# Recognizing NrdH-redoxin with an antibody Fv

An arginine projects from a strand of NrdH-redoxin, a small redox protein from Actinomycetes, into the heavy chain of a designed antibody Fv. Around it, the target offers a nonpolar patch, a group of glutamates and a helix of mixed charge.

Target sequence: MTVRVRLLTRSGCHLCDDAAEVLARVCGELGERWDSVDVDGDPELRAEYGDQVPVVLLDGREHDSFRVDEARLRADLAR

Starting design: VH: EVQLVESGGGLVQPGRSLRLSCTASGFTFRRYIMSWVRQAPGKGLEWVAEILTKLYNYHTEYAESVKGRFTISRDDSKSIVYLQMNSLRTEDTALYYCTRELAPSSSNSSGGVRGLDVWGKGTTVTVSS VL: DIQMTQSPSSVSASVGDRVTITCRASQSIRSRLNWYQQKPGKAPKLLIYAASNLQSGVPSRFSGSGSGTDFTLTISSLQPEDFASYFCQQGYNNPLTFGGGTKVEME

In silico complex, binder last:
């Protein structure tokens, strides 16, 4: 795996912007790499996740959707 | 109905190979992390291997006792998980379960808890001279 | 690896009894603890995930509690179908590890 944290997003998604802001801050503070994937760029991802974005994946597992629990994210990244 | 059905077990001599298959139905297979767990006769449960989804390039992890000898793989188009078992040893004798890792949904907050919410009935592997 | 220690290894009980099973992790696993029931000749069945959440279809007489290293499964009023073995499992780090089990058997 290339990065520990991945955010599934869509354009024009306000909640996705909020989630990205939290991830940028938390991951920046902890020295963790993260990336985002626009689900509209892949028909399978759009069908699977389009109504659930934002989705936070940690170590390949769905961690949160819609909102980021910052305390839980920090704790899970420390493991 | 959500189901996992294992096959491919049998009696083999040490040093030989077997390939286990697990056919999944009743759920969107490609979205789930899949695992193998084994249970030796009269013993506890031992996690063997896992395989992540296409989003993570089908990344795999193994128990140290099987690393280098076993290979987990999946075919999302057929909804099948495989376990290729090479260089089998007598201590590999067990009932092998295919398992599905619990995924978050709107009705549960299970992300990263790694509960195994669906199990097959298992397929028996006996490694004996 | 994270070792999971269950106690007791067995308990003799009667229908209607309150049964308590404990599980201890060798390091903090936060709330990433799952409980399973296994009857002879059957696969394990998930009962409780994330320490305290009942899996769908599991009777409310089952409950789980704890965090960090110490966890408890409670059966508030034992039923005939509850005679089985129970296992805890940590989902915090690879390798996933299971407790040695607790056999609940009829007195």
């Amino acid at each position: 795996m290339t990065v520990r944290v991945r955010l599934l997003t869509r354009s024009g998604c306000h909640l996705c912007d909020d989630a990205a802001e939290v991830l940028a801050r938390v991951c920046g503070e902890l020295g963790e790499r993260w990336d985002s994937v626009d689900v509209d760029g892949d028909p399978e991802l759009r069908a699977e996740y389009g109504d659930q974005v934002p989705v936070v994946l940690l170590d390949g597992r769905e961690h949160d959707s819609f909102r980021v629990d910052e305390a839980r994210l920090r704790a899970d990244l420390a493991r | 109905e959500v189901q996992l059905v294992e096959s491919g077990g049998g009696l083999v001599q040490p040093g030989r190979s077997l390939r286990l298959s697990c056919t999944a139905s009743g759920f969107t297979f490609r979205r789930y992390i899949m695992s193998w767990v084994r249970q030796a006769p009269g013993k506890g449960l031992e996690w063997v291997a896992e395989i992540l989804t296409k989003l993570y390039n089908y990344h795999t992890e193994y128990a140290e006792s099987v690393k280098g000898r076993f290979t987990i793989s999946r075919d999302d188009s057929k909804s099948i998980v495989y376990l290729q078992m090479n260089s089998l040893r007598t201590e590999d004798t067990a009932l092998y379960y295919c398992t599905r890792e619990l995924a978050p949904s709107s009705s549960n907050s299970s992300g990263g808890v790694r509960g195994l919410d669906v199990w097959g009935k298992g397929t028996t592997v006996t490694v004996s001279s | 690896d994270i070792q999971m220690t269950q106690s007791p290894s067995s308990v003799s009980a009667s229908v209607g009894d309150r049964v308590t099973i404990t599980c201890r992790a060798s390091q903090s696993i936060r709330s990433r603890l799952n409980w399973y029931q296994q009857k002879p000749g059957k696969a394990p069945k998930l009962l409780i995930y994330a320490a305290s959440n009942l899996q769908s279809g599991v009777p409310s007489r089952f409950s789980g509690s704890g965090s960090g290293t110490d966890f408890t499964l409670t059966i508030s009023s034992l039923q005939p179908e509850d005679f089985a073995s129970y296992f805890c499992q940590q989902g915090y780090n690879n390798p996933l590890t299971f407790g040695g089990g607790t056999k609940v058997e009829m007195e």

All structures and outcomes here are model predictions, untested by experiment. Residues are numbered sequentially along each chain, not by an antibody convention. Each round alters the working design, the best so far, and is judged against it.

## Around the strand arginine

The target's arginine, Arg61, initially forms salt bridges with heavy-chain Glu50 and Glu101, while heavy-chain Ile33 and Arg114 lie against it.

Round 1 puts threonine in place of heavy-chain Leu52, in CDR-H2, and predicted affinity falls sharply. The leucine only grazes target Met1, Asp59, Gly60 and Arg61, and the variant cannot be placed reliably on the target. Such light contacts do not explain so large a loss.

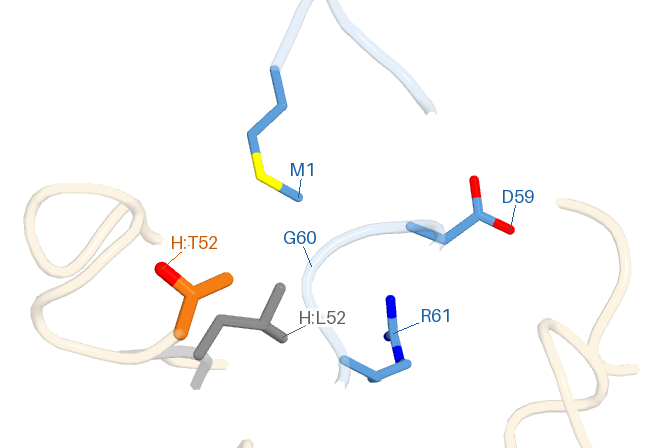
Threonine (orange) in place of heavy-chain Leu52 (gray), with target Met1, Asp59, Gly60 and Arg61 (blue). Only one of the repeated predictions is pictured each time, with dashes for its possible hydrogen bonds; a bond that most other predictions lack is treated as absent in the text.

Round 2 combines aspartate in place of heavy-chain Glu101 with isoleucine in place of light-chain Arg30, a pair strongly disfavored by the calculation. The CDR-H3 glutamate had paired with target Arg61, and the CDR-L1 arginine had rested on target Ala75. No dependable complex emerges. Aspartate may be too short for the salt bridge, but the two effects cannot be separated.

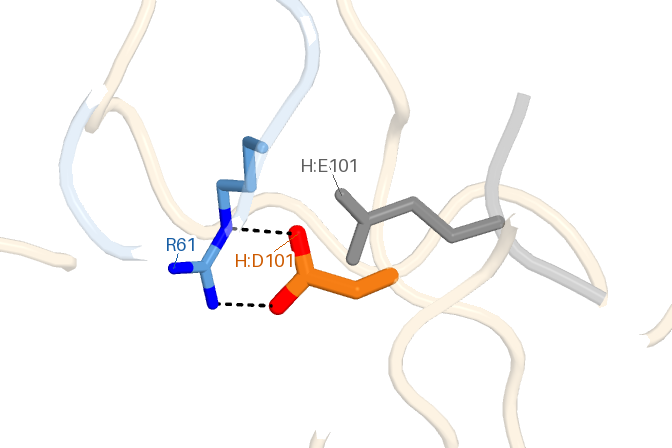
Aspartate in place of heavy-chain Glu101, with target Arg61.

## The acidic helix and the nonpolar patch

In round 3, threonine in place of heavy-chain Arg30 is predicted to weaken binding. This CDR-H1 arginine forms a salt bridge with Glu48 on a target helix. The variant's position is uncertain, but a short, neutral side chain presumably forfeits that attraction.

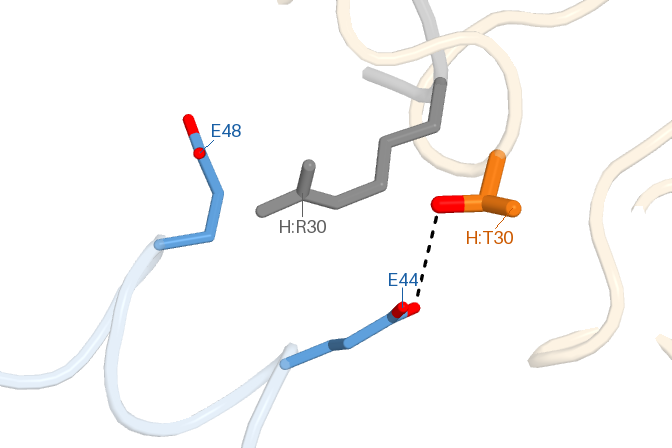
Threonine in place of heavy-chain Arg30, with target Glu44 and Glu48.

Round 4 tries histidine in place of heavy-chain Tyr56, in CDR-H2, and the calculation strongly disfavors it. The tyrosine lies across target Met1, Leu57 and Gly60, whereas the histidine's contacts cannot be assigned. A smaller, more polar ring probably covers this nonpolar surface poorly.

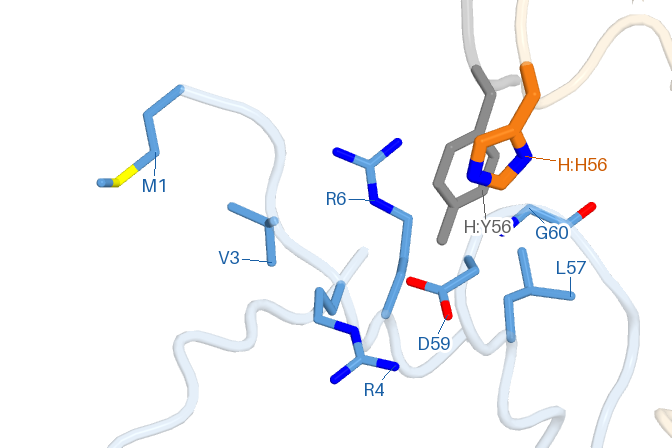
Histidine in place of heavy-chain Tyr56, with target residues including Met1, Leu57 and Gly60.

Round 5 brings phenylalanine in place of heavy-chain Tyr56 and serine in place of light-chain Asn93. Predicted affinity falls steeply. The first substitution removes a hydroxyl from the ring over target Leu57, and the second shortens a CDR-L3 residue that merely brushes target Arg79. The model finds no reliable arrangement, and this round cannot show which change is responsible.

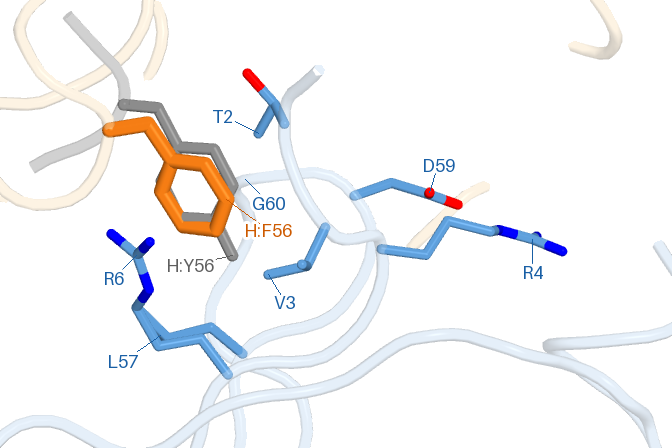
Phenylalanine in place of heavy-chain Tyr56, with target residues including Thr2, Leu57 and Gly60.

## Toward the target's C-terminus

Asparagine in place of heavy-chain Gly112, in round 6, is disfavored by the calculation. This CDR-H3 glycine makes only glancing contact with target Arg61, Glu62 and Arg79, and the variant's placement is unresolved. The loop may need glycine's flexibility or small size, though the contacts do not establish this.

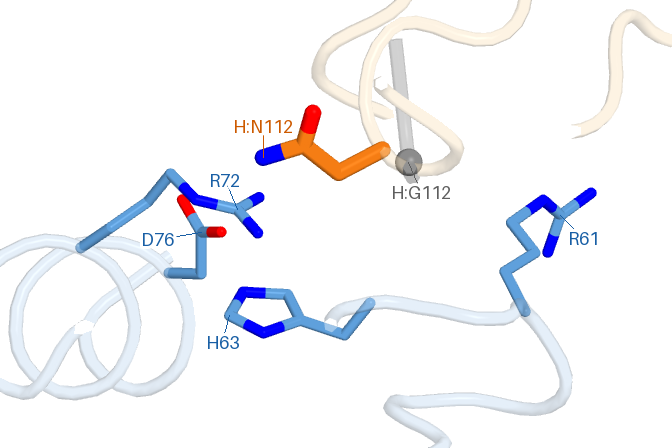
Asparagine in place of heavy-chain Gly112, laid onto the earlier design's pose, with target Arg61, His63, Arg72 and Asp76.

Round 7 puts histidine in place of light-chain Arg32, in CDR-L1, and predicted affinity rises. The arginine had a salt bridge with target Asp76 but sat close to the like charges of target Arg72 and Arg79. Histidine instead forms a hydrogen bond with Arg79, and light-chain Arg30 takes over the pairing with Asp76. A mostly neutral side chain plausibly relieves repulsion while its neighbor preserves the attraction. The substitution enters the working design.

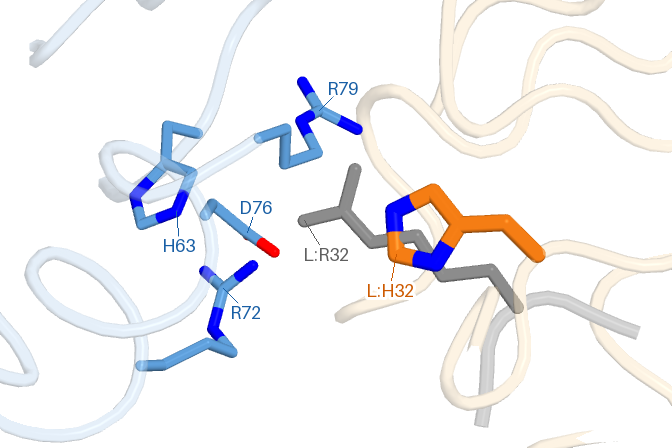
Histidine in place of light-chain Arg32, with target His63, Arg72, Asp76 and Arg79.

## The surfaces facing CDR-H2 and CDR-H3

In round 8, phenylalanine in place of heavy-chain Tyr56, now made alone, is predicted to strengthen binding and is kept. The ring stays on target Leu57 and Gly60 and trades Thr2, which tyrosine touched in the preceding design, for Met1. Heavy-chain Leu52 gains packing against target Gly60, as does heavy-chain Leu55 against target Arg6. Losing the hydroxyl may let the loop settle more closely. This casts suspicion on the light-chain serine of round 5, although that design also lacked light-chain His32.

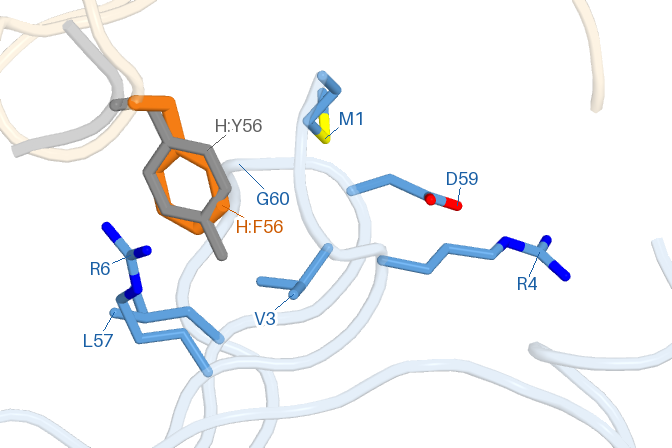
Phenylalanine in place of heavy-chain Tyr56, with target residues including Met1, Arg6, Leu57 and Gly60.

Round 9 tests threonine in place of heavy-chain Glu101, which is strongly disfavored by the calculation. Threonine has neither the charge nor the reach to reproduce the salt bridge with target Arg61, a likely reason why no well-defined complex appears.

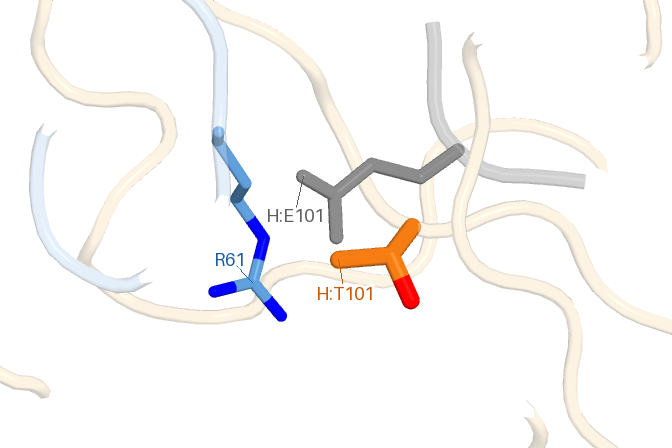
Threonine in place of heavy-chain Glu101, with target Arg61.

Round 10 introduces arginine in place of heavy-chain Ala103 and glycine in place of heavy-chain Pro104. The calculation favors the pair, and both are carried forward. Where alanine had no steady partner, the CDR-H3 arginine forms salt bridges with target Glu48 and Glu62 and a hydrogen bond with Tyr49. Glycine only skims Glu62, against which proline had packed.

Meanwhile, heavy-chain Arg30 loses its bridge to target Glu48, and heavy-chain Leu52 shifts from target Gly60 to Met1. The new arginine seems well matched to this acidic site, and glycine may help it reach, but neither substitution is tested alone.

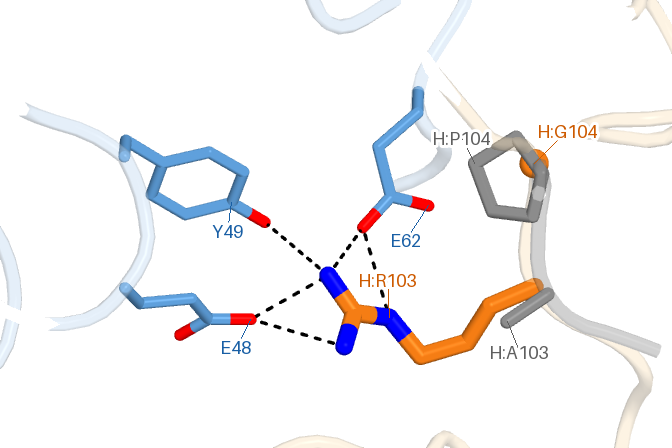
Arginine and glycine in place of heavy-chain Ala103 and Pro104, with target Glu48, Tyr49 and Glu62.

With leucine in place of heavy-chain Phe56, in round 11, predicted affinity drops markedly. The ring by now spans target Met1, Arg6, Leu57 and Gly60, and the variant yields no trustworthy structure of the complex. Nonpolar character alone appears insufficient, so the patch probably calls for a broad, flat face.

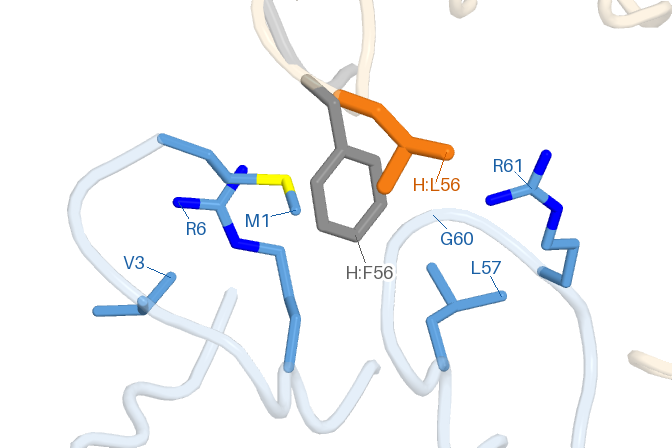
Leucine in place of heavy-chain Phe56, laid onto the earlier design's pose, with target residues including Met1, Arg6, Leu57 and Gly60.

## Charged residues at the rim and center

Round 12 puts threonine in place of light-chain Arg30 and leaves predicted affinity about the same. Arginine rests on target Ala75 and pairs with Asp76, while threonine makes no lasting contact. This salt bridge may be worth little because water competes for charges at an interface's edge. The working design retains arginine.

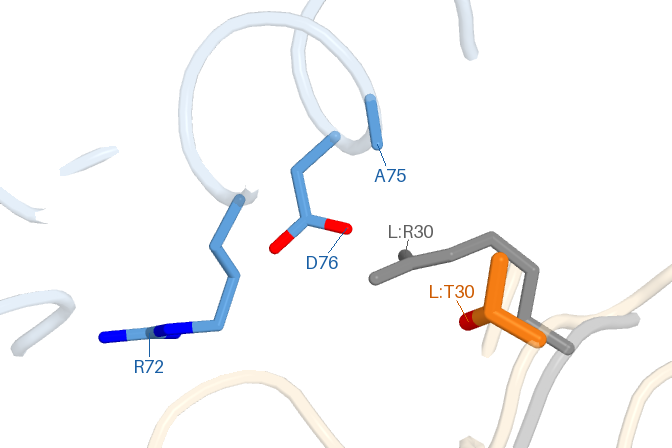
Threonine in place of light-chain Arg30, with target Arg72, Ala75 and Asp76.

Arginine in place of heavy-chain Glu50, in round 13, is predicted to weaken binding greatly. The CDR-H2 glutamate pairs with target Arg61. Although the new geometry is uncertain, reversing the charge probably turns attraction into repulsion and adds unwanted bulk.

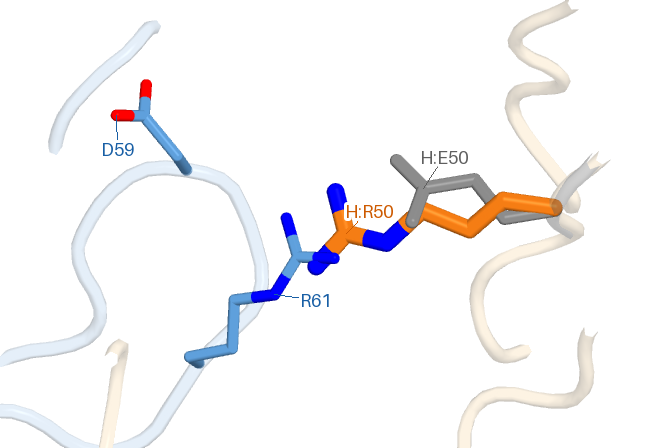
Arginine in place of heavy-chain Glu50, laid onto the earlier design's pose, with target Asp59 and Arg61.

Round 14 tries lysine in place of heavy-chain Arg31, in CDR-H1, and predicted affinity falls. In the working design, this arginine both lies against target Glu48 and forms a salt bridge with it; lysine keeps only the packing. Heavy-chain Arg103 also loses its links to target Tyr49 and Glu62, and heavy-chain Leu52 leaves target Met1. Since the charge is unchanged, arginine's broad guanidinium group may help organize the surrounding contacts.

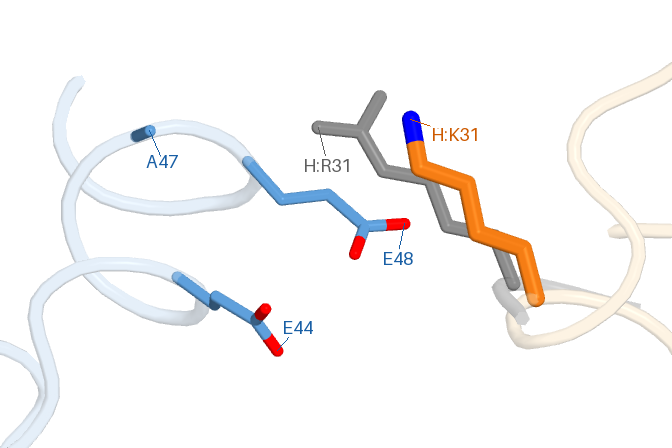
Lysine in place of heavy-chain Arg31, with target Glu44, Ala47 and Glu48.

In round 15, histidine in place of heavy-chain Ile33 is heavily disfavored by the calculation. The CDR-H1 isoleucine supports target Arg61 through nonpolar contact. The variant has no clear binding geometry, perhaps because a polar ring fits this space badly.

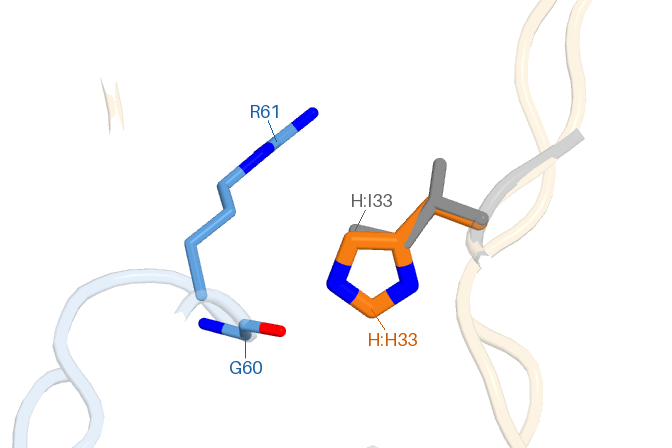
Histidine in place of heavy-chain Ile33, laid onto the earlier design's pose, with target Gly60 and Arg61.

Round 16 puts tryptophan in place of heavy-chain Glu101, and predicted affinity falls sharply. A bulky, neutral ring cannot supply the salt bridge to target Arg61, and the model settles on no reliable complex. Since small threonine also fares poorly here, the missing carboxylate is the likeliest shared cause.

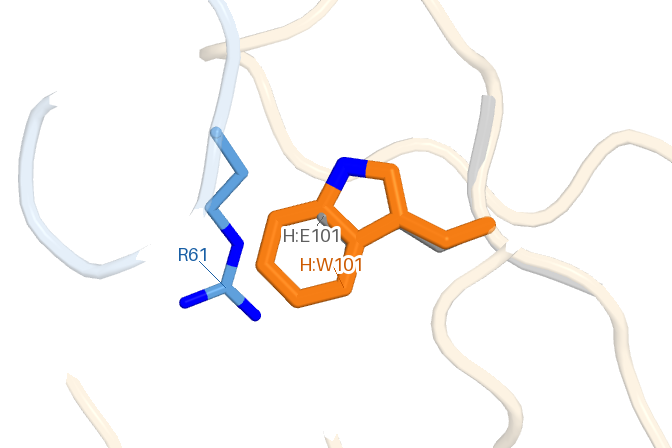
Tryptophan in place of heavy-chain Glu101, laid onto the earlier design's pose, with target Arg61.

## The interface as a whole

The best design is the one reached in round 10, which is predicted to bind far more strongly than the start. It carries light-chain His32 and heavy-chain Phe56, Arg103 and Gly104.

Final design: VH: EVQLVESGGGLVQPGRSLRLSCTASGFTFRRYIMSWVRQAPGKGLEWVAEILTKLFNYHTEYAESVKGRFTISRDDSKSIVYLQMNSLRTEDTALYYCTRELRGSSSNSSGGVRGLDVWGKGTTVTVSS VL: DIQMTQSPSSVSASVGDRVTITCRASQSIRSHLNWYQQKPGKAPKLLIYAASNLQSGVPSRFSGSGSGTDFTLTISSLQPEDFASYFCQQGYNNPLTFGGGTKVEME

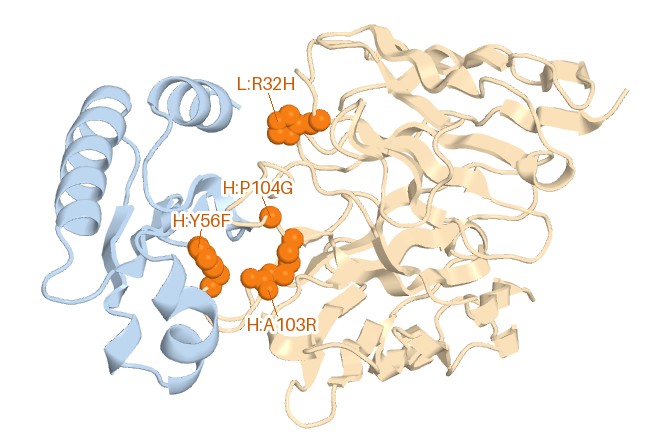
The whole final complex, with the target pale blue, the binder pale orange and side chains that differ from the start as orange spheres.

In this complex, heavy-chain Arg30 pairs with target Glu44. Heavy-chain Leu55 packs among target Arg6, Leu8, Leu45 and Leu57, and light-chain Tyr92 holds target Arg79, though neither binder residue was varied. The hydrogen bond from light-chain His32 is no longer evident, suggesting that its value lies in removing a positive charge.

The predictions favor a binder that surrounds target Arg61 with glutamates at heavy-chain 50 and 101 and isoleucine at 33. Over the nonpolar patch, they favor phenylalanine at heavy-chain 56, with leucine at 52. Opposite the target's glutamates, they favor arginines at heavy-chain 30, 31 and 103, the last tested only alongside glycine at 104. Glycine is also preferred at heavy-chain 112, while light-chain 30 tolerates threonine. The changes to avoid, by the same predictions, are removing or reversing the negative charges beside target Arg61, shrinking the ring over the patch, and placing arginine at light-chain 32, close to target Arg72 and Arg79.